Mutating a minibinder against a bacterial deaminase-reductase domain

The target is a bacterial bifunctional deaminase-reductase domain protein.

Target sequence: MGKLIYTAITSLDGYVADKNENFDWAMPSEEVHAFVNDIVRNVGTSLIGRKMYEIMKVWDDIPTDGDSEAMNDYAKIWRTSRKIIYSASLSDLTIANATIERSFNPNSVKKIIAESAKDFDIGGPHLASEAIKANIVDVYHQIIVPVIIGDGNHWLPKDVKLNLELTDVRKFENGFVYLQYRKV

Starting binder: MTTEELKARLKEVSERLSRLAFQGRLKFTGEGDGDDNDEQFVSMKTELKDLAAEQKDLRARLAA

A model of the two together, with the target as the first chain:
């Protein structure tokens, strides 16, 4: 039975980007990049919105034989994973192993995940907010950057109270910290 | 451009492409389909497309 995982790199105060959509402060080292690849390596299907699809499809153009092993590795992961893209407006896809859904339905998503042998992940705080509000996210992965930015796009929605269990912790070089929580 | 200049530019382009494309997978934002964040989203998408095209061209020129 699959699980839904949500992964984000955030400031200490929980933002994925500042008010201006800037995220340069969150750039991972090679070590952190490789670690995120390991988190998502066994994910069979990614749930992503249109904006994330439009950015991420560039990974089909990134070679698998460049100088960065973490880049090469993720280019392979991207090409082999299945995508479900949630968009009311997108008409055509340029990537293989992808389908379009017109709306995010938490009950339908929960059923598909329960019937799967592999895990799902969900990308971007907007789509993840819908899953979190419906309490269908099973595992939360946070990588905290040692920066406070004060305002911006938070990785979690407002007005939601959920109990979680800490299941793993890791400190990286340069003060990045990984936290893993599961739904109780 | 010399071979050395081509290799240096390829490294620079590949590193910037890596940074932008990887961070996009974990953080991209905005309110679903289309909103007032479209200008910054369009700018990033354009830069990624331009970097990917340049990388492809540089790799082809170095292979020739």
């Amino acid at each position: 039975m699959g699980k839904l995982i949500y992964t984000a790199i955030t400031s200490l105060d929980g933002y994925v980007a500042d008010k201006n959509e800037n995220f340069d402060w969150a750039m991972p080292s090679e070590e952190v990049h490789a670690f995120v690849n390991d988190i998502v390596r066994n994910v069979g299907t990614s749930l992503i919105g249109r904006k994330m699809y439009e950015i991420m499809k560039v990974w089909d153009d990134i070679p698998t034989d460049g100088d960065s092993e973490a880049m090469n590795d993720y280019a392979k992961i991207w090409r082999t994973s299945r995508k479900i893209i949630y968009s009311a407006s997108l008409s055509d896809l340029t990537i293989a192993n992808a389908t379009i859904e017109r709306s995010f339905n938490p009950n339908s998503v929960k059923k598909i995940i329960a019937e799967s042998a592999k895990d799902f992940d969900i990308g971007g705080p907007h789509l993840a907010s819908e899953a979190i509000k419906a309490n269908i996210v099973d595992v939360y992965h946070q990588i905290i950057v040692p920066v406070i930015i004060g305002d911006g796009n938070h990785w979690l929605p407002k007005d939601v109270k959920l109990n979680l269990e800490l299941t793993d912790v890791r400190k990286f070089e340069n003060g990045f910290v990984y936290l893993q929580y599961r739904k109780v | 451009m010399t071979t050395e200049e081509l290799k240096a530019r390829l490294k620079e382009v590949s590193e910037r492409l890596s940074r932008l494309a990887f961070q996009g997978r974990l953080k991209f934002t905005g309110e679903g389909d289309g909103d007032d964040n479209d200008e910054q989203f369009v700018s990033m998408k354009t830069e990624l497309k331009d970097l990917a095209a340049e990388q492809k061209d540089l790799r082809a020129r170095l292979a020739a």

All structures and binding effects here are computed, and would need experiments to confirm them.

Round 1. The short version for L17A: likely weaker binding. Leu17, in the binder's first helix, packs against target Ile62. Alanine leaves only a methyl group there, and the complex is no longer modelled with confidence. Lost hydrophobic contact is a plausible cause, though there is no reliable structure to check. Leucine stays.

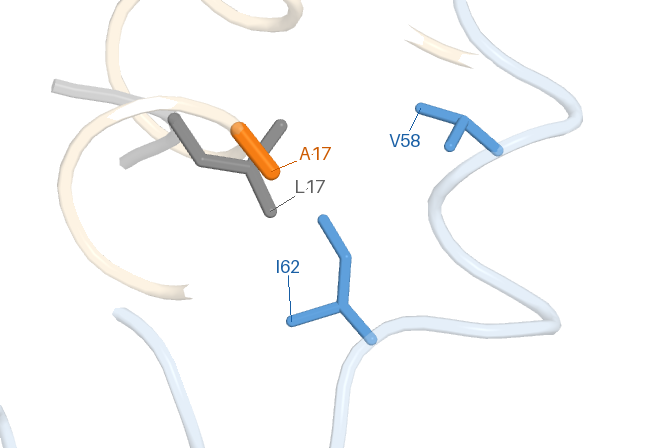
L17A near target Val58 and Ile62, with the old side chain in gray, the new one in orange and target residues in blue. The close-ups each come from a single predicted structure, whose polar contacts are dashed; a bond that most other predictions lack is treated as absent in the text.

Round 2. With D35A, predicted binding holds steady against the best design so far, still the starting binder. Asp35, in the loop between the binder's helices, forms a salt bridge with target Lys51, whereas alanine only grazes Arg50 and Lys51. Binder Asp38 also loses its bridge to Lys51, but binder Glu31 settles against that lysine and the Gly34 backbone hydrogen-bonds to target Arg50. The loop seems able to trade one set of contacts for another. The mutation is not kept.

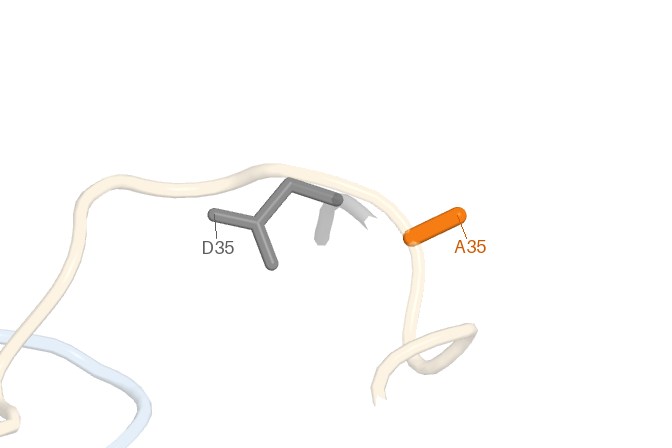
D35A, with the old binder laid onto the new pose and no target residue close enough to draw.

Round 3. If you make Q23V, predicted binding stays put. Gln23 in the first helix rests on target Phe23. Valine keeps that contact and adds target Met27, both suitable partners for a nonpolar side chain. Elsewhere, binder Gly34 gains a backbone hydrogen bond to target Arg50, while binder Phe28 comes away from target Ile55. These changes may cancel out, and Gln23 remains.

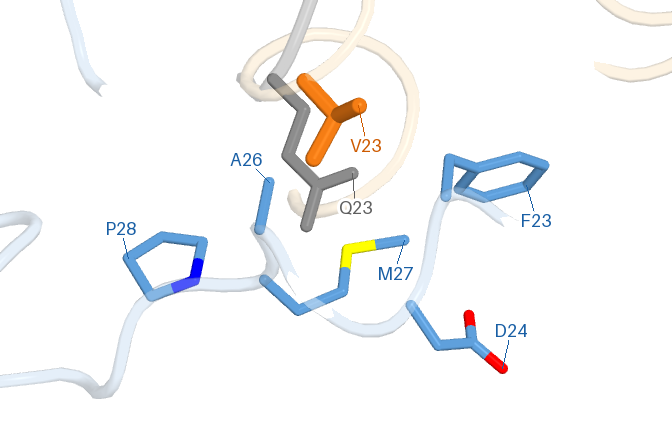
Q23V beside target Phe23, Asp24, Ala26, Met27 and Pro28.

Round 4. For S18D, the prediction is much stronger binding. Ser18 in the first helix lies against target Met71. Aspartate preserves that packing and adds a hydrogen bond to target His33. Its carboxylate reaches farther than the serine hydroxyl and is a good acceptor for a histidine NH, which probably explains the gain. This becomes the best design so far.

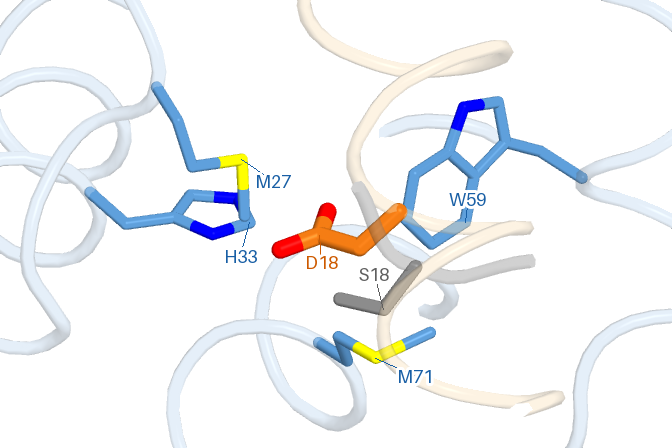
S18D among target Met27, His33, Trp59 and Met71.

Round 5. Q40A leaves predicted binding level with the best design so far. Gln40, in the binder's second helix, leans on target Glu21, which alanine hardly reaches. Touching a residue is not the same as depending on it, and this contact appears to contribute little. Gln40 is retained.

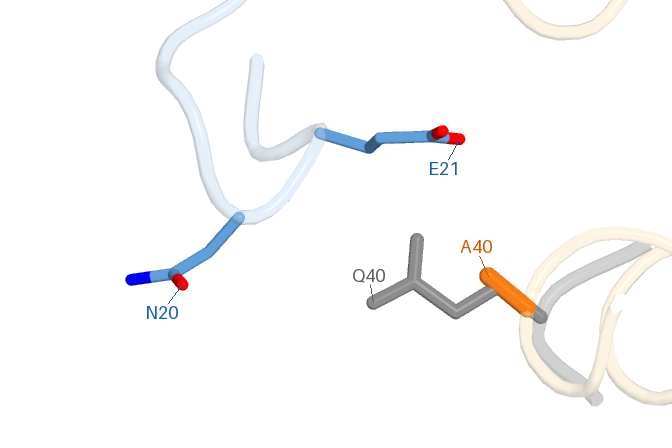
Q40A next to target Asn20 and Glu21.

Round 6. Make E15A, and computed binding is about the same. Neither glutamate nor alanine at this first-helix position holds a lasting contact with the target, so removing the charge has little to disturb. A new backbone hydrogen bond from binder Lys27 to target Asn153 brings no evident benefit. The mutation is set aside.

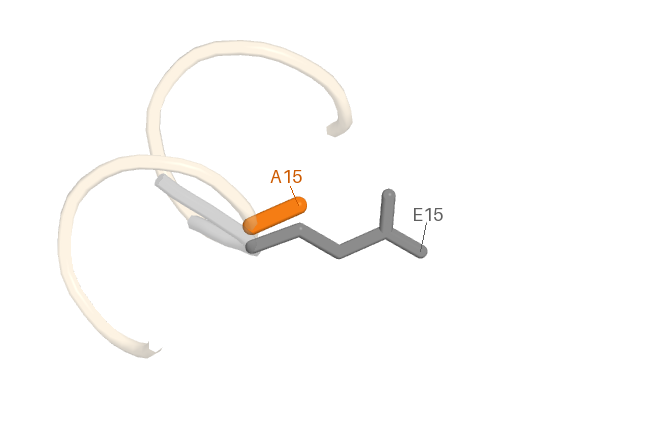
E15A, with no target residue near enough to show.

Round 7. The short version for D18S with K27N: likely no change. Returning to serine removes the hydrogen bond to target His33, and binder Phe22 loses its packing on target Trp59 and Tyr74. Asn27, at the end of the first helix, keeps lysine's contact with target Phe23 and adds hydrogen bonds to the backbone of target Ile9 and Val16. Binder Leu26 and Thr29 also pick up target Thr7 and Asn153, respectively. Since round 4 favored aspartate so strongly, Asn27 may be compensating for its loss, but it is never tested alone. Neither mutation is kept.

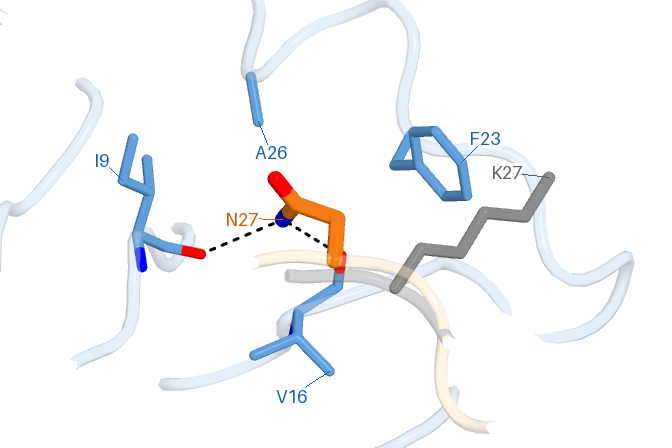
K27N near target Ile9, Val16, Phe23 and Ala26, with the old binder laid onto the new pose.

Round 8. With A52E, predicted binding falls below that of the best design so far. Ala52 in the second helix just brushes target Val58 and Asp61. Glutamate packs against both, but puts its negative charge close to that of Asp61. The binder also loses the packing of Leu17, Gln23 and Leu48 on target Ile62, Met27 and Val58, respectively. Repulsion and extra bulk may be unsettling the fit, so alanine stays.

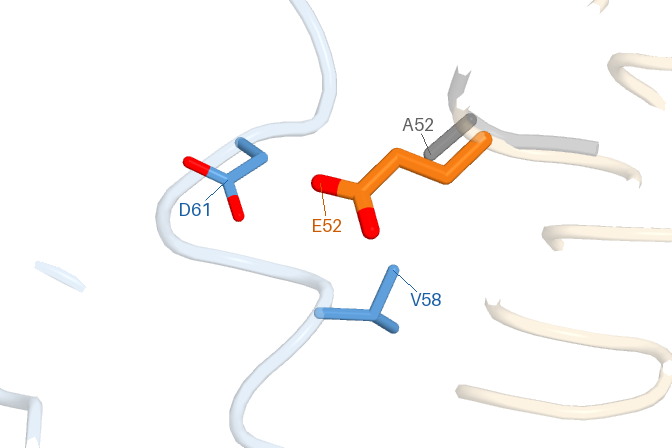
A52E facing target Val58 and Asp61.

Round 9. If you make L17V, predicted binding goes down. Valine still touches target Ile62, so the contacts alone do not explain the drop. It is shorter than leucine, and its branching near the backbone suits a helix less well. Together with round 1, this suggests that leucine's full reach matters, and Leu17 is kept again.

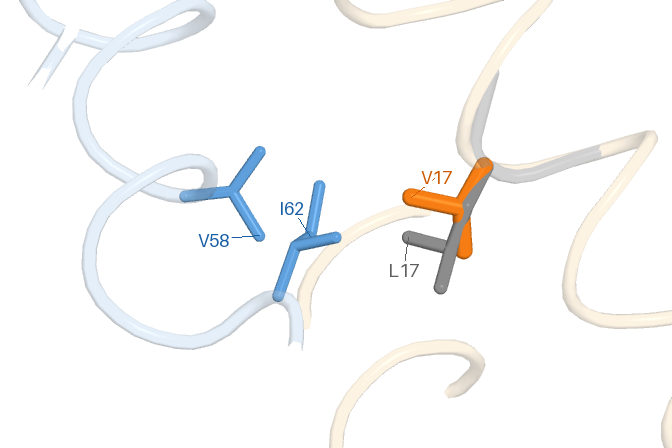
L17V beside target Val58 and Ile62.

Round 10. For E15P with R16L, the expectation is weaker binding. Pro15 skims target Met27, where glutamate had no stable partner, and Leu16 gives up arginine's faint contact with target Asp24. These small differences explain little. Proline lacks the backbone NH that a helix needs and may distort the first helix, while losing a positive charge near Asp24 could also hurt. The effects cannot be separated, and both mutations are dropped.

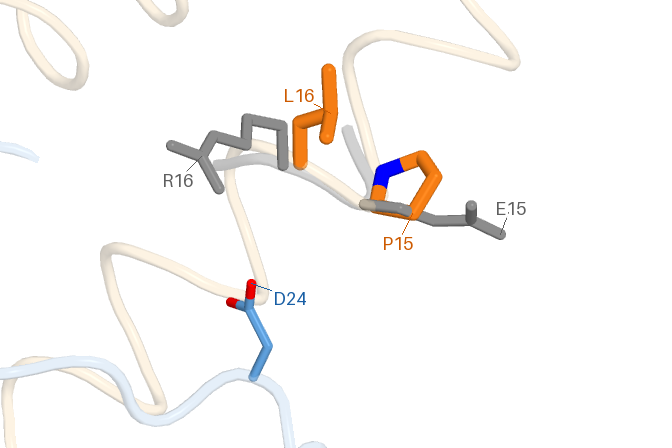
E15P and R16L, shown with target Asp24.

Round 11. S14K with R16Y sends predicted binding far below the best design so far. In the first helix, Ser14 only grazes target Met71, whereas Lys14 makes a salt bridge with target Asp67. Tyr16 finds no steady partner. Further along, binder Ala21 loses its backbone hydrogen bond to target Trp59, and binder Phe22 exchanges target Trp59 and Tyr74 for Ile9. The new bridge apparently cannot make up for these losses. Both variants lacking Arg16 fare worse, but each carries a second mutation, so the cause stays open. This pair is discarded.

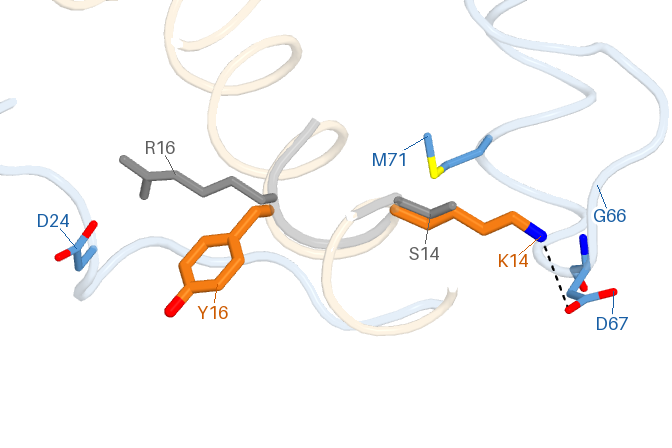
S14K and R16Y with target Asp24, Gly66, Asp67 and Met71.

Round 12. Make F22R and E31D together, and predicted binding goes up. Phe22 in the first helix packs among target Pro28, His33, Val36, Trp59 and Tyr74. Arginine instead lies along target Ser29 and His33, hydrogen-bonding to the histidine and forming a salt bridge with Glu30. In the loop, Glu31 scarcely meets target Lys51 and His126, but the shorter Asp31 tucks against Gly124 and His126 and hydrogen-bonds to the backbone of His126 and Leu127. Backbone NH groups near the start of a helix, as here, are good partners for a carboxylate. Binder Arg25 also gains hydrogen bonds to target His33 and Asn37 and packs on Trp59. In exchange, the binder's Asp18, Ala21 and Asp38 lose their polar links to target His33, Trp59 and Lys51. Neither mutation can take sole credit, and both enter the new best design so far.

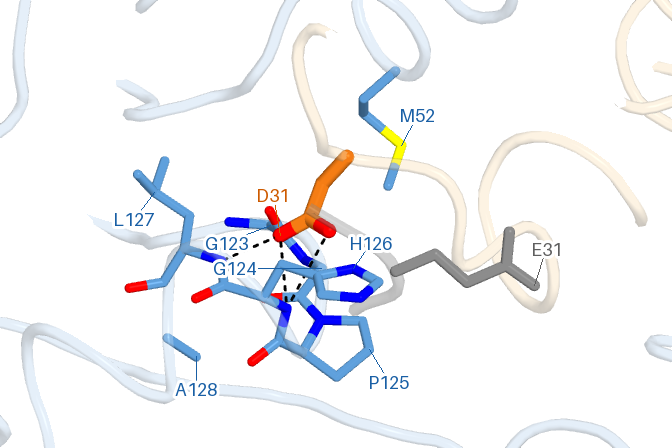
E31D against target Met52 and the stretch from Gly123 to Ala128, with the old binder laid onto the new pose.

Round 13. The short version for A21D with Q40A: probably no difference in binding. Asp21 in the first helix keeps alanine's contact with target Trp59, adds Met71 and hydrogen-bonds to His33. Position 40 moves from target Phe23 to Glu21 as the pose shifts. Binder Asp18 and Leu26 gain hydrogen bonds to target Ser68 and Trp59, but binder Arg25 loses its bonds to His33 and Asn37 and its packing on Met56. This looks like an even exchange, and neither mutation goes forward.

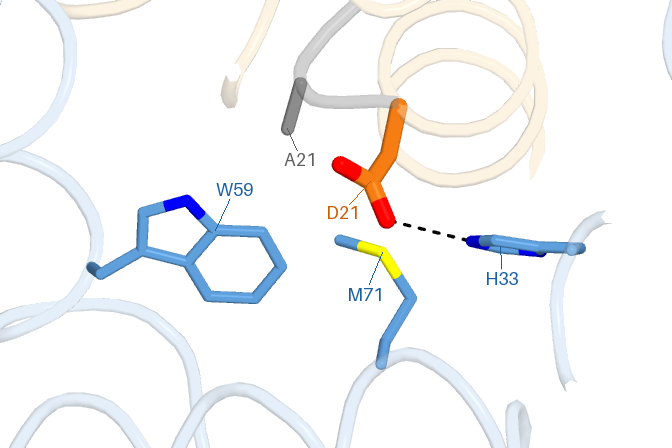
A21D among target His33, Trp59 and Met71, with the old binder laid onto the new pose.

Round 14. With D18S and R22F, predicted binding drops sharply from the best design so far. Both restore starting residues while Asp31 remains. Ser18 still touches target Met71, and Phe22 packs on target His33, Val36 and Trp59, without arginine's salt bridge or hydrogen bond. The pose shifts, and binder Arg25 loses its hold on target His33, Asn37 and Trp59. A restored bridge from binder Asp38 to target Lys51 does not rescue it. Asp31 thus seems unable to sustain the gains alone, and Asp18 and Arg22 stay.

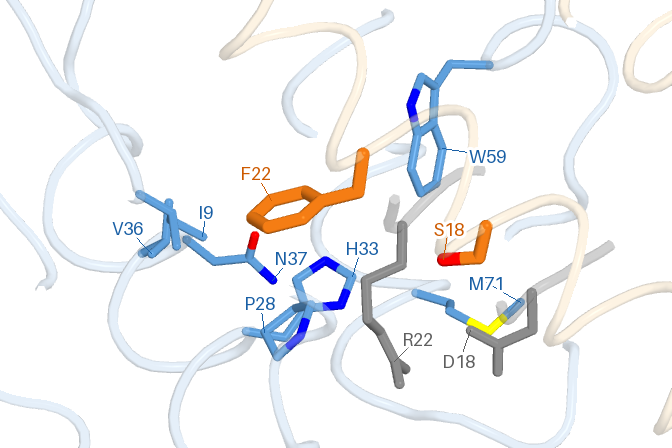
R22F and D18S with target Ile9, Pro28, His33, Val36, Asn37, Trp59 and Met71.

Round 15. If you make R22I and Q40E, binding is predicted to improve. Ile22 trades arginine's polar bonds for packing on target Met27, Pro28, His33 and Met71, a largely nonpolar patch that suits a compact hydrophobic side chain. Glu40 leaves target Phe23 for Glu21, a like-charge pairing that would normally be unfavorable. Binder Arg19 gains a salt bridge with target Asp24, and binder Lys27 packs on target Ala17 and hydrogen-bonds to the Glu21 backbone. Binder Gln23, Arg25 and Leu26 give up some packing. Ile22 is the more plausible contributor, but it is not isolated. Both mutations are kept.

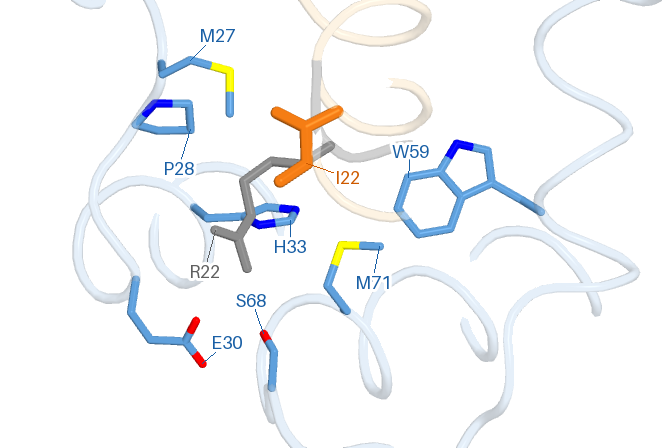
R22I surrounded by target Met27, Pro28, Glu30, His33, Trp59, Ser68 and Met71.

The best design overall carries S18D, F22I, E31D and Q40E. It is predicted to bind far better than the start, and its interface is modelled with confidence.

Final binder: MTTEELKARLKEVSERLDRLAIQGRLKFTGDGDGDDNDEEFVSMKTELKDLAAEQKDLRARLAA

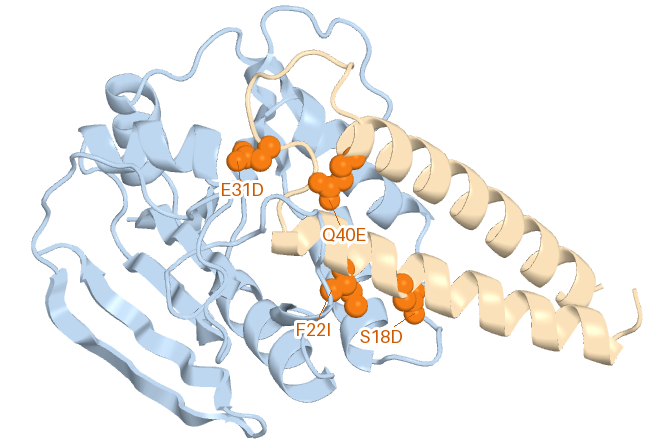
The final complex, with the target in pale blue, the binder in pale orange and side chains that differ from the start as orange spheres.

For this target, the predictions favor a first helix that mixes polar and nonpolar contacts around target His33. Aspartate at binder position 18 has the clearest support, although it ends up packing on target Met71 without its original hydrogen bond. Leucine is preferred to smaller residues at 17, even though it makes no steady contact in the final model. The best combinations have isoleucine or arginine at 22, and they keep Arg25 hydrogen-bonded to target His33 and Asn37.

In the binder's loop, the final model places aromatic Phe28 against target Val16, Met52 and Gly123 to Pro125, and a short acidic residue at 31 against the His126 backbone. The second helix offers hydrophobic Phe41, Met44 and Leu48 to target Ile55 and Val58, with Lys45 and Arg59 pairing with target Glu54 and Asp65. These Phe28 and second-helix contacts are not tested by mutation.

The predictions argue against shrinking binder Leu17 or placing glutamate at 52 beside target Asp61. More tentatively, they disfavor proline within the first helix and the paired changes that remove Arg16. Binder positions 15, 23, 35 and 40 tolerate the small nonpolar replacements tried, and a new contact seems to help only if it does not cost the binder good contacts elsewhere.